# Substitutions in an antibody Fv against a bacterial acyltransferase

The starting design is an antibody Fv that sits against the C-terminal portion of a bacterial acyltransferase sequence. Structures and binding effects alike are a prediction model's estimates, and none has been measured.

Target: MTIFSSNHNYNRPSSLPYDSLDIHKPVVIKDFVWCGANVTILPGVCIEEGVVIGAGSVVTRNIPKYAVIGGNPASVIKYRDQDAFEKLKKENKFN

Starting design: VH: EVQLQESGPSLVKPSQTLSLTCSVTGDSITDRIWSWIRKFPGNKLEYMGYISDDGSTDYHPSLKSRISITRDTSKNQYYLQLNSVTTEDTATYYCARFQLAYWGQGTSVTVSS VL: DIVLTQSPATLSVTPGDSVSLSCRASQSLDDDLHWYQQKSHESPRLLIKYVSESMSGIPSRFSGSGSGTDFTLSINSVETEDFGMYFCQQANTPHYTFGGGTKLEIK

Here is the predicted structure of the unmutated complex.
């Protein structure tokens, strides 16, 4: 898994292709996130609790709870069972 | 126990905006995903859309130009707004927690002159 | 959009009969197919999730089966409280859709 928390100033720079300013945006990954091999996460992304990230994904946007995501750019494929997840969490059944 | 209750007008005139409220107890709306569904005369169900825990939304493509789902986390409520209604929007409207194990009682909305 | 086709539209039976309700999808759903019951003047009730997982409190006479594009809700020995509408719903793609419903009514 590769995480970028900064990028070049390409959008409105004082020189091309970008200037000397770096744009810092933290990445937040909540609890119980599962991540496949070779995942890339871009600056400023928040990945909510219980997300599953398919192998080879490039995550460019915030991802809501329980989402199963994949692709480049990653998008929601489906959602996992919300009620089952929350029941196990309340009962402290972690592995 | 999670409980959901719809509220709003039962009669709306064509071309106006339909606004409904879902009041949620027993759960925090910021911790879950919340849906709106409607049932037309003739027993056809339509999944209108949902609002996720982070406030992002997903809407049925046929409604995308007219629908808005929002929330007020301080009131533990989420809302449906449907613009430019016609008589074809006459339906019973339900709020429900995502994956639909918990439903409100439903509120009947008629669109007529 | 994924189209769900339920058949028959109406099923007239006598209590005690065993019945099967069909739901056919326009594309594969894997196991992301749910069944709901709606009786007159009530909200829909989730009966079975993920093809065959019965919800808590659902009578054992209800069961679900199928895979891919072809799914079945079975009711062994229909009881009088079972009459009403039955809907399938796909949860495979975020623009979720329902089938047109099957009305289960007394013969």
């Amino acid at each position: 898994m590769t995480i970028f928390s900064s990028n070049h100033n390409y959008n409105r720079p004082s020189s091309l292709p970008y200037d000397s300013l770096d744009i810092h945006k933290p990445v937040v990954i909540k609890d119980f996130v599962w991540c496949g091999a070779n995942v890339t996460i871009l600056p400023g992304v928040c990945i909510e609790e219980g997300v599953v990230i398919g192998a080879g994904s490039v995550v460019t946007r915030n991802i809501p709870k329980y989402a199963v995501i994949g692709g480049n750019p990653a998008s929601v494929i489906k959602y996992r069972d919300q009620d089952a997840f929350e029941k196990l969490k309340k009962e402290n059944k972690f592995n | 126990e999670v409980q959901l209750q719809e509220s709003g007008p039962s009669l709306v005139k064509p071309s106006q905006t339909l606004s409904l409220t879902c009041s949620v107890t027993g759960d925090s709306i910021t911790d879950r995903i919340w849906s709106w569904i409607r049932k037309f005369p003739g027993n056809k169900l339509e999944y209108m859309g949902y609002i996720s825990d982070d406030g992002s939304t997903d809407y049925h493509p046929s409604l995308k130009s007219r629908i808005s789902i929002t929330r007020d986390t301080s009131k533990n409520q989420y809302y449906l707004q449907l613009n430019s209604v016609t008589t074809e929007d006459t339906a019973t409207y339900y709020c429900a927690r995502f994956q639909l194990a918990y439903w409100g009682q439903g509120t009947s909305v008629t669109v007529s002159s | 959009d994924i189209v769900l086709t339920q058949s028959p539209a109406t099923l007239s039976v006598t209590p005690g009969d065993s019945v099967s309700l069909s739901c056919r999808a326009s594309q594969s759903l894997d196991d992301d197919l749910h069944w709901y019951q709606q009786k007159s003047h009530e909200s829909p009730r989730l009966l079975i999730k993920y093809v065959s997982e019965s919800m808590s409190g659902i009578p054992s006479r209800f069961s679900g089966s199928g895979s891919g594009t072809d799914f079945t809700l079975s009711i062994n020995s229909v009881e009088t409280e079972d009459f009403g509408m039955y809907f399938c719903q796909q949860a495979n793609t975020p623009h979720y859709t329902f089938g047109g419903g099957t009305k289960l009514e007394i013969k």

HC and LC mark the binder's heavy and light chains, and residues without either label belong to the target. Numbering runs sequentially along each chain and follows no antibody scheme.

CDR-H2 covers a target loop, with HC S52, HC D53 and HC D54 around P64. HC D53 and the backbone of HC D31 both hydrogen bond to K65. Target Y79 lies against HC I33, HC Y50 and HC F98, while HC Q99 hydrogen bonds to the backbone of R80 and Q82.

Salt bridges join HC R32 to E86, HC R97 to D83, LC D32 to K78 and LC K49 to D81. Charges of the same sign also meet: HC R32 is near K65, HC D53 near E48 and LC E53 near D81.

## Design 1

The variant with HC I to L at position 33, in CDR-H1, is set against the starting design, and its predicted binding is superior. Isoleucine touches Y79, whereas leucine reaches both Y79 and Y66. Moving the branch farther from the backbone probably fits the side chain to both rings. HC R32 also shifts, meeting Y66, leaving the positive K65 and trading its salt bridge from E86 to D83. This becomes the working design.

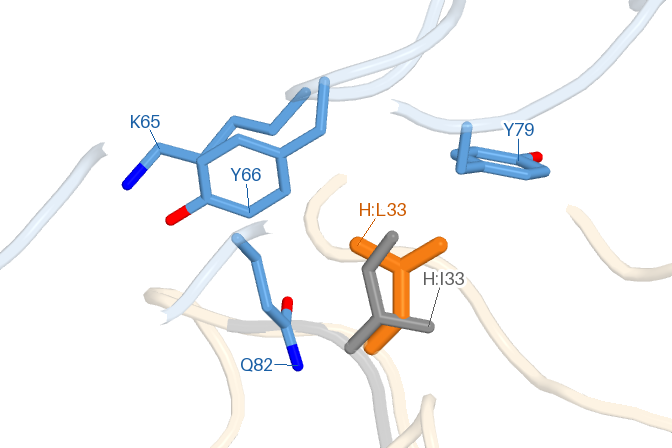
HC I to L at position 33, with the old side chain gray, the new one orange and target K65, Y66, Y79 and Q82 blue. Throughout, dashed lines are the polar contacts of just the one model drawn; some don't hold up in repeat predictions, and the text doesn't count them.

## Design 2

In terms of predicted binding, HC F to Y at position 98, in CDR-H3, is neither a gain nor a loss relative to the working design. Either ring rests against Y79. The backbone here loses a hydrogen bond to Q82, while LC P94 gains contact with V76. The added hydroxyl finds no evident partner, and phenylalanine stays.

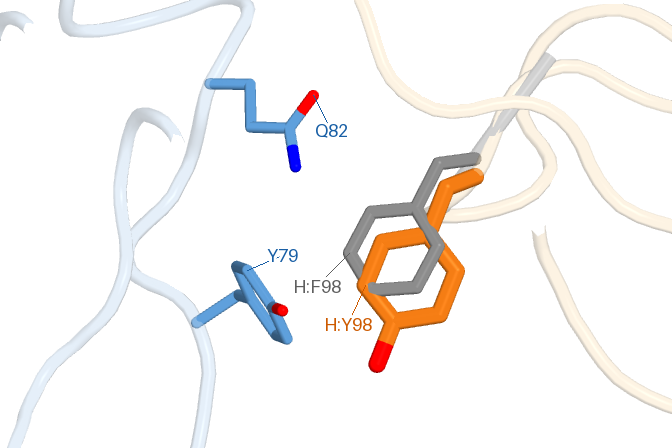
HC F to Y at position 98, with target Y79 and Q82.

## Design 3

In this model, HC D to H at position 53 with HC Q to E at position 99 appears to leave the binder far worse at binding. The original residues, in CDR-H2 and CDR-H3, hydrogen bond to the target backbone at K65 and at R80 and Q82, respectively. The variant cannot be placed reliably. Histidine may crowd the loop, or glutamate may be repelled by D81 and D83, but the effects cannot be separated. Neither is kept.

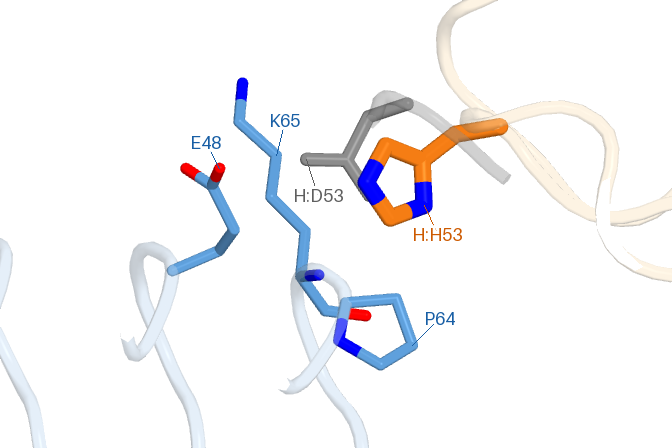
HC D to H at position 53, with target E48, P64 and K65.

## Design 4

With HC D to Y at position 53 and HC S to V at position 56, both in CDR-H2, predicted affinity comes out far behind the working design. HC D53 fits against P64 and K65, while HC S56 only grazes P64. No trustworthy arrangement emerges for the variant. A ring at HC position 53 may be too bulky, though both rings tried so far come with a second substitution. Both changes are dropped.

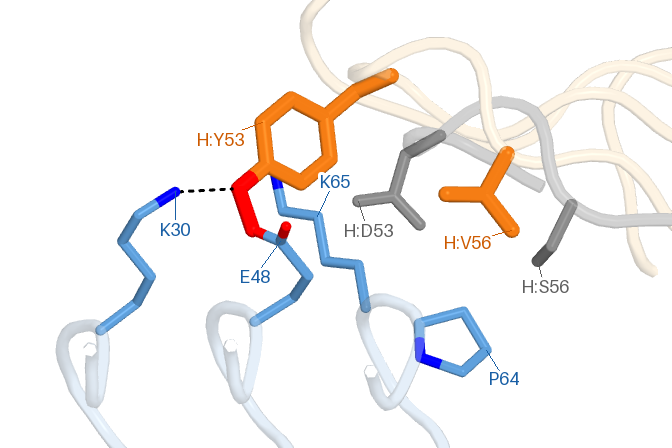
HC D to Y at position 53 and S to V at position 56, with target K30, E48, P64 and K65.

## Design 5

The variant with HC L to N at position 33 is set against the working design, and its modelled binding is inferior. Leucine lies against Y66 and Y79, but asparagine only brushes K65, Y79 and Q82. The backbone of HC F98 also loses its bond to Q82. The two side chains are similar in shape, so this site seems to prefer a nonpolar surface. Leucine stays.

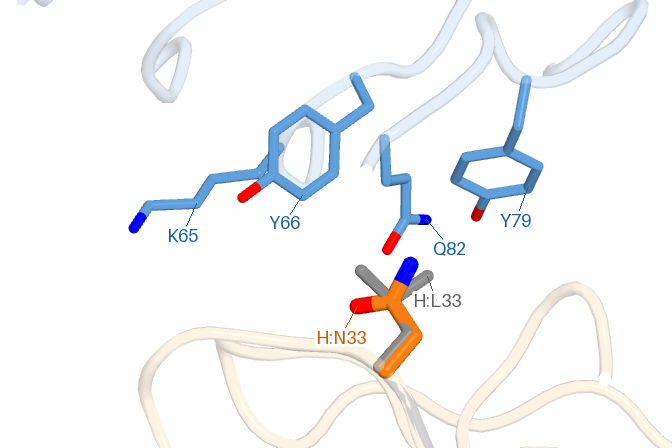
HC L to N at position 33, with target K65, Y66, Y79 and Q82.

## Design 6

For predicted binding, HC D to N at position 54, in CDR-H2, is an improvement over the working design. Both residues lean on P64, so the contacts do not explain the gain. One possibility is that a neutral amide eases repulsion from target E48 and the adjacent HC D53. The substitution is carried forward.

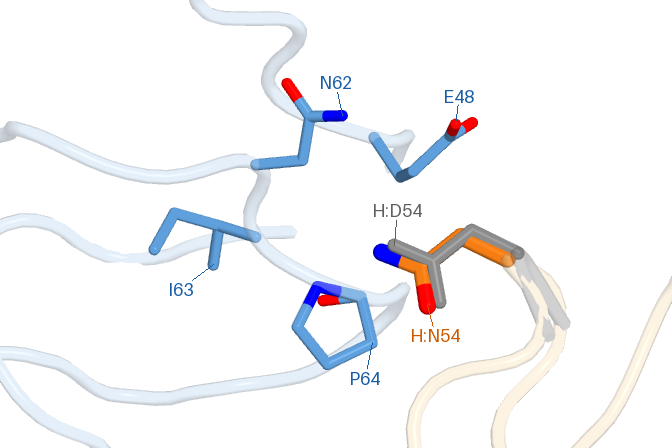
HC D to N at position 54, with target E48, N62, I63 and P64.

## Design 7

In this model, HC S to A at position 52 with HC F to Q at position 98 appears to leave the binder better at binding. Alanine keeps serine's contact with P64, offering the proline ring a nonpolar neighbour. Glutamine gives up phenylalanine's contact with Y79 and lies against Q82.

Nearby, HC N54 now touches E48, and HC Q99 meets D81 and exchanges a hydrogen bond to the R80 backbone for one to the D83 backbone. CDR-H3 may sit better along this polar stretch, but neither substitution can be credited alone. Both enter the working design.

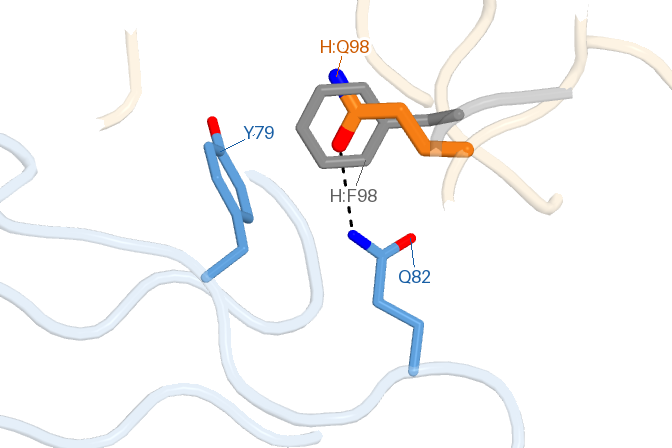
HC F to Q at position 98, with target Y79 and Q82.

## Design 8

With HC Q to P at position 99, computed affinity comes out far behind the working design. Glutamine hydrogen bonds to the backbone of Q82 and D83. Proline touches both residues but has no donor, and it may also distort CDR-H3. New salt bridges from HC D31 to K65 and LC K49 to D83 apparently fail to compensate, and HC D31 now lies near the acidic E86. Glutamine stays.

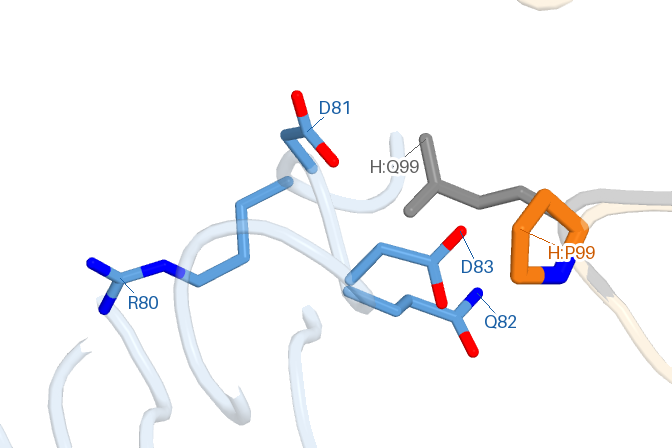
HC Q to P at position 99, with target R80, D81, Q82 and D83.

## Design 9

The variant with LC Y to W at position 50 and LC P to V at position 94 is set against the working design, and its predicted binding is about the same. In CDR-L2, tryptophan still lies against D81, bonding to its side chain where tyrosine bonds to its backbone. In CDR-L3, valine keeps proline's contact with V76 and adds Y79. The replacements may be equivalent, or their effects may cancel. Neither is adopted.

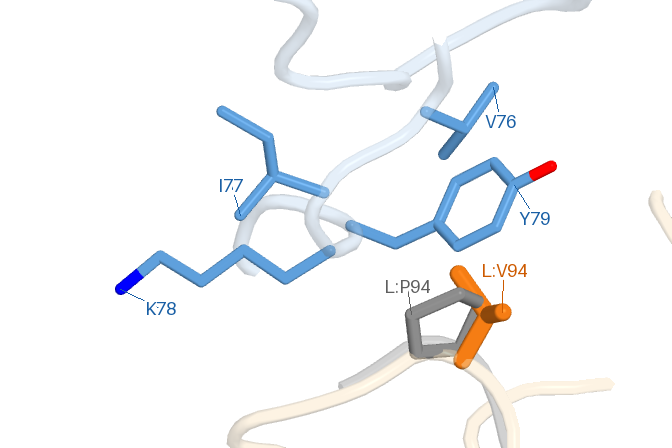
LC P to V at position 94, with target V76, I77, K78 and Y79.

## Design 10

In terms of expected binding, HC Q to T at position 98 is a large step backward. The shorter, branched threonine scarcely reaches Q82, against which glutamine rests. Hydrogen bonds from HC D31 to K65 and HC Q99 to D83 disappear, although LC K49 gains a salt bridge to D83. Since phenylalanine, tyrosine and glutamine all serve here, reach may matter more than polarity. Glutamine is retained.

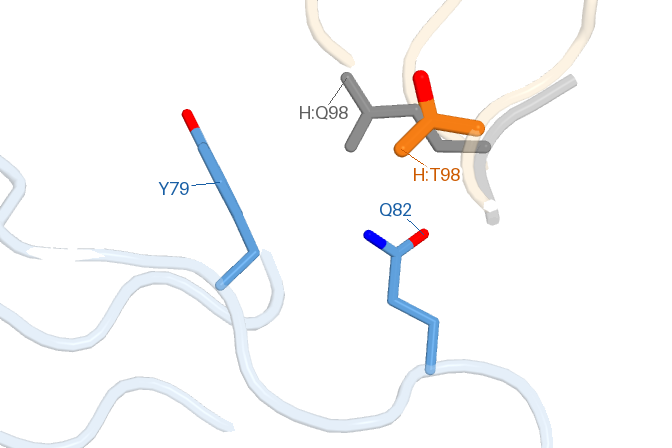
HC Q to T at position 98, with target Y79 and Q82.

## Design 11

In this model, HC L to I at position 33 with LC Y to W at position 96 appears to leave binding far weaker. Isoleucine keeps Y79 but loses Y66. In CDR-L3, tryptophan presses against Y79, where tyrosine only skims Q82. Design 1 suggests that the return to isoleucine explains some of the loss, while tryptophan's share is unknown. Both are set aside.

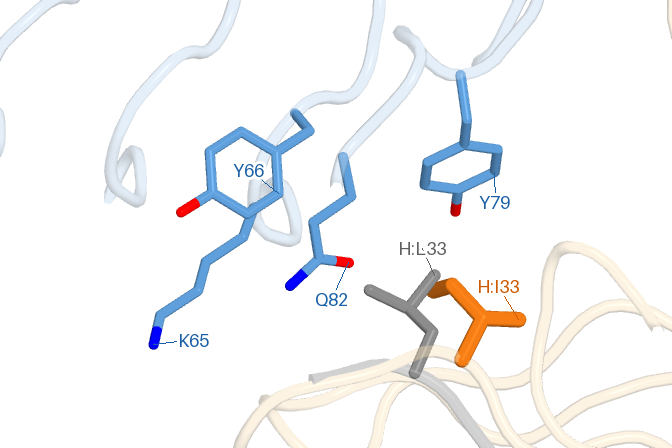
HC L to I at position 33, with target K65, Y66, Y79 and Q82.

## Design 12

With HC S to N at position 56, predicted affinity comes out roughly even with the working design. Serine has only a glancing contact with P64, and asparagine forms a hydrogen bond to the N62 backbone. At the rim of the interface, that bond may merely replace one to water. Serine stays.

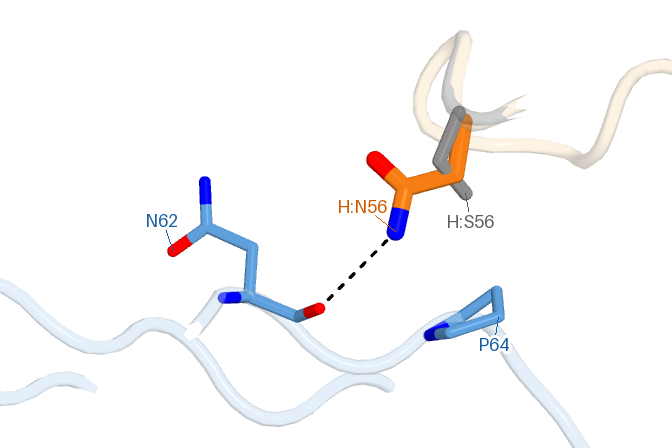
HC S to N at position 56, with target N62 and P64.

## Design 13

The variant with HC R to K at position 97, in CDR-H3, is set against the working design, and its computed binding is far inferior. Arginine forms a salt bridge with D83, while lysine finds no lasting partner on the target. CDR-H1 also loosens: HC R32 and HC L33 lose Y66 and HC D31 loses its bond to K65, though HC R32 gains Q82. Arginine's length and broad guanidinium group seem to matter beyond its charge, and it is retained.

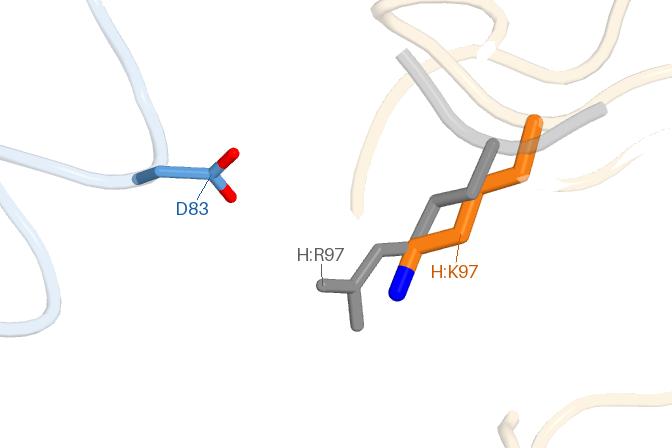
HC R to K at position 97, with target D83.

## Design 14

For predicted binding, HC L to E at position 33 with HC Y to W at position 50 is a large step backward. Both original residues touch Y79, and HC Y50, in CDR-H2, also hydrogen bonds to it. The variant's placement is too uncertain to assign contacts. Burying a charge beside Y66 and Y79 could be costly, as could exchanging the hydroxyl for a larger ring. Neither substitution is kept.

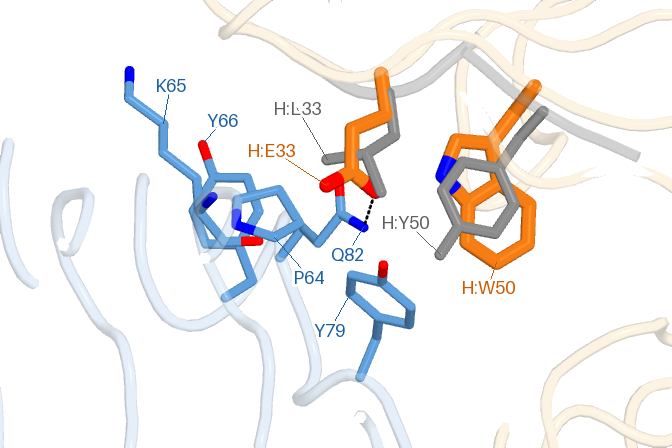
HC L to E at position 33 and Y to W at position 50, with target P64, K65, Y66, Y79 and Q82.

## Design 15

In this model, LC K to F at position 49 appears to leave the binder far worse at binding. This framework lysine forms a salt bridge with D81, and with phenylalanine the Fv has no dependable docking position. The acidic patch probably needs a positive partner, especially with LC E53 close by. Lysine stays.

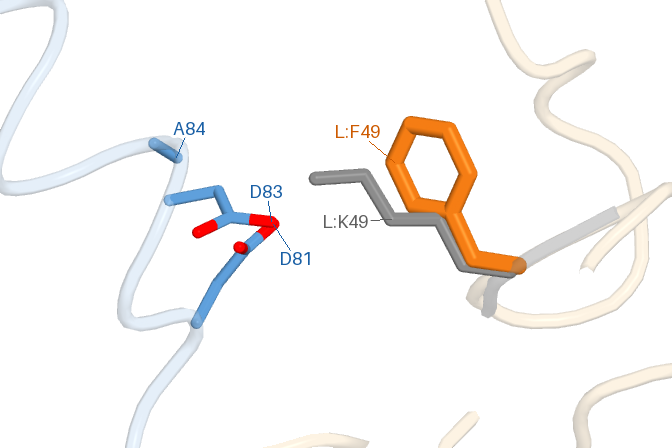
LC K to F at position 49, overlaid on the earlier design's pose, with target D81, D83 and A84.

## Design 16

With HC D to Y at position 31 and LC E to D at position 53, modelled affinity comes out far behind the working design. In CDR-H1, tyrosine keeps the backbone bond to K65, adds one to Y66, and touches and hydrogen bonds to E86. In CDR-L2, the shorter aspartate withdraws from the negative D81, and LC K49 gains a salt bridge to D83. These contacts look favorable and leave the loss unexplained. The pair is dropped.

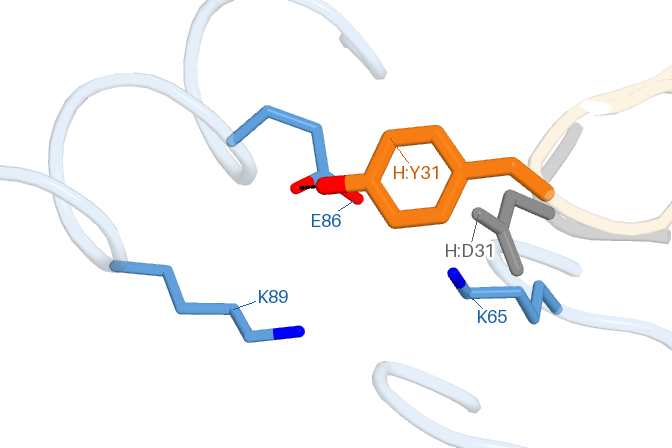
HC D to Y at position 31, with target K65, E86 and K89.

## Design 17

The variant with HC D to N at position 53 is set against the working design, and its predicted binding is essentially indistinguishable. Asparagine keeps the bond to the K65 backbone and turns a likely repulsion from E48 into a hydrogen bond, but loses contact with P64. These changes may offset each other. Aspartate stays.

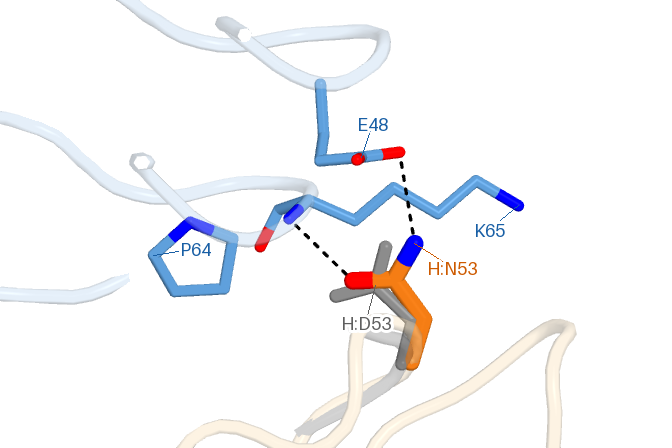
HC D to N at position 53, with target E48, P64 and K65.

## The final design

The best design overall is design 7, whose predicted binding is far better than that of the start and whose interface is modelled with confidence. It carries four HC substitutions: I to L at position 33, S to A at position 52, D to N at position 54 and F to Q at position 98.

Final design: VH: EVQLQESGPSLVKPSQTLSLTCSVTGDSITDRLWSWIRKFPGNKLEYMGYIADNGSTDYHPSLKSRISITRDTSKNQYYLQLNSVTTEDTATYYCARQQLAYWGQGTSVTVSS VL: DIVLTQSPATLSVTPGDSVSLSCRASQSLDDDLHWYQQKSHESPRLLIKYVSESMSGIPSRFSGSGSGTDFTLSINSVETEDFGMYFCQQANTPHYTFGGGTKLEIK

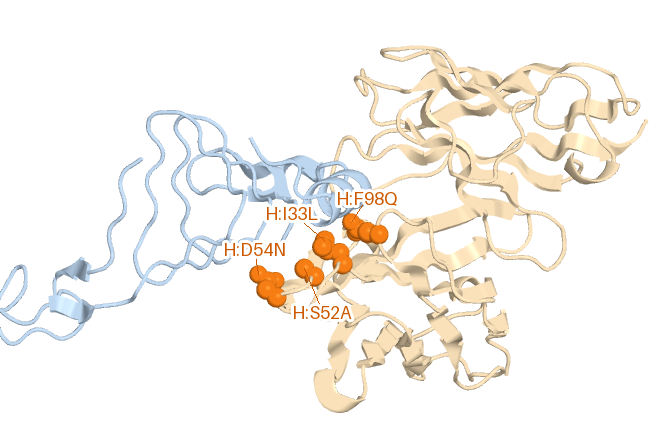
The final complex, with the target pale blue, the binder pale orange and the side chains that differ from the start as orange spheres.

## What this target wants from a binder

Along target D81 to D83, the predictions favor positive charges and long polar side chains: LC K49 for D81, HC R97 for D83, HC Q98 against Q82 and HC Q99 bonded to the backbone. At Y66 and Y79 they favor a nonpolar residue that reaches both rings, as HC L33 does. The bond from HC Y50 to Y79 and the salt bridge from LC D32 to K78 persist, though neither is tested alone.

Around P64 and K65, the predictions favor compact residues: alanine at HC position 52 (tested only with HC Q98), aspartate or asparagine at HC position 53, and neutral asparagine at HC position 54.

They disfavor asparagine at HC position 33, lysine at HC position 97, threonine at HC position 98, proline at HC position 99 and phenylalanine at LC position 49. Rings at HC position 53 are suspect on paired evidence only. Extra contacts at the rim bring no predicted gain in designs 9, 12 and 16, so preserving the central contacts comes first.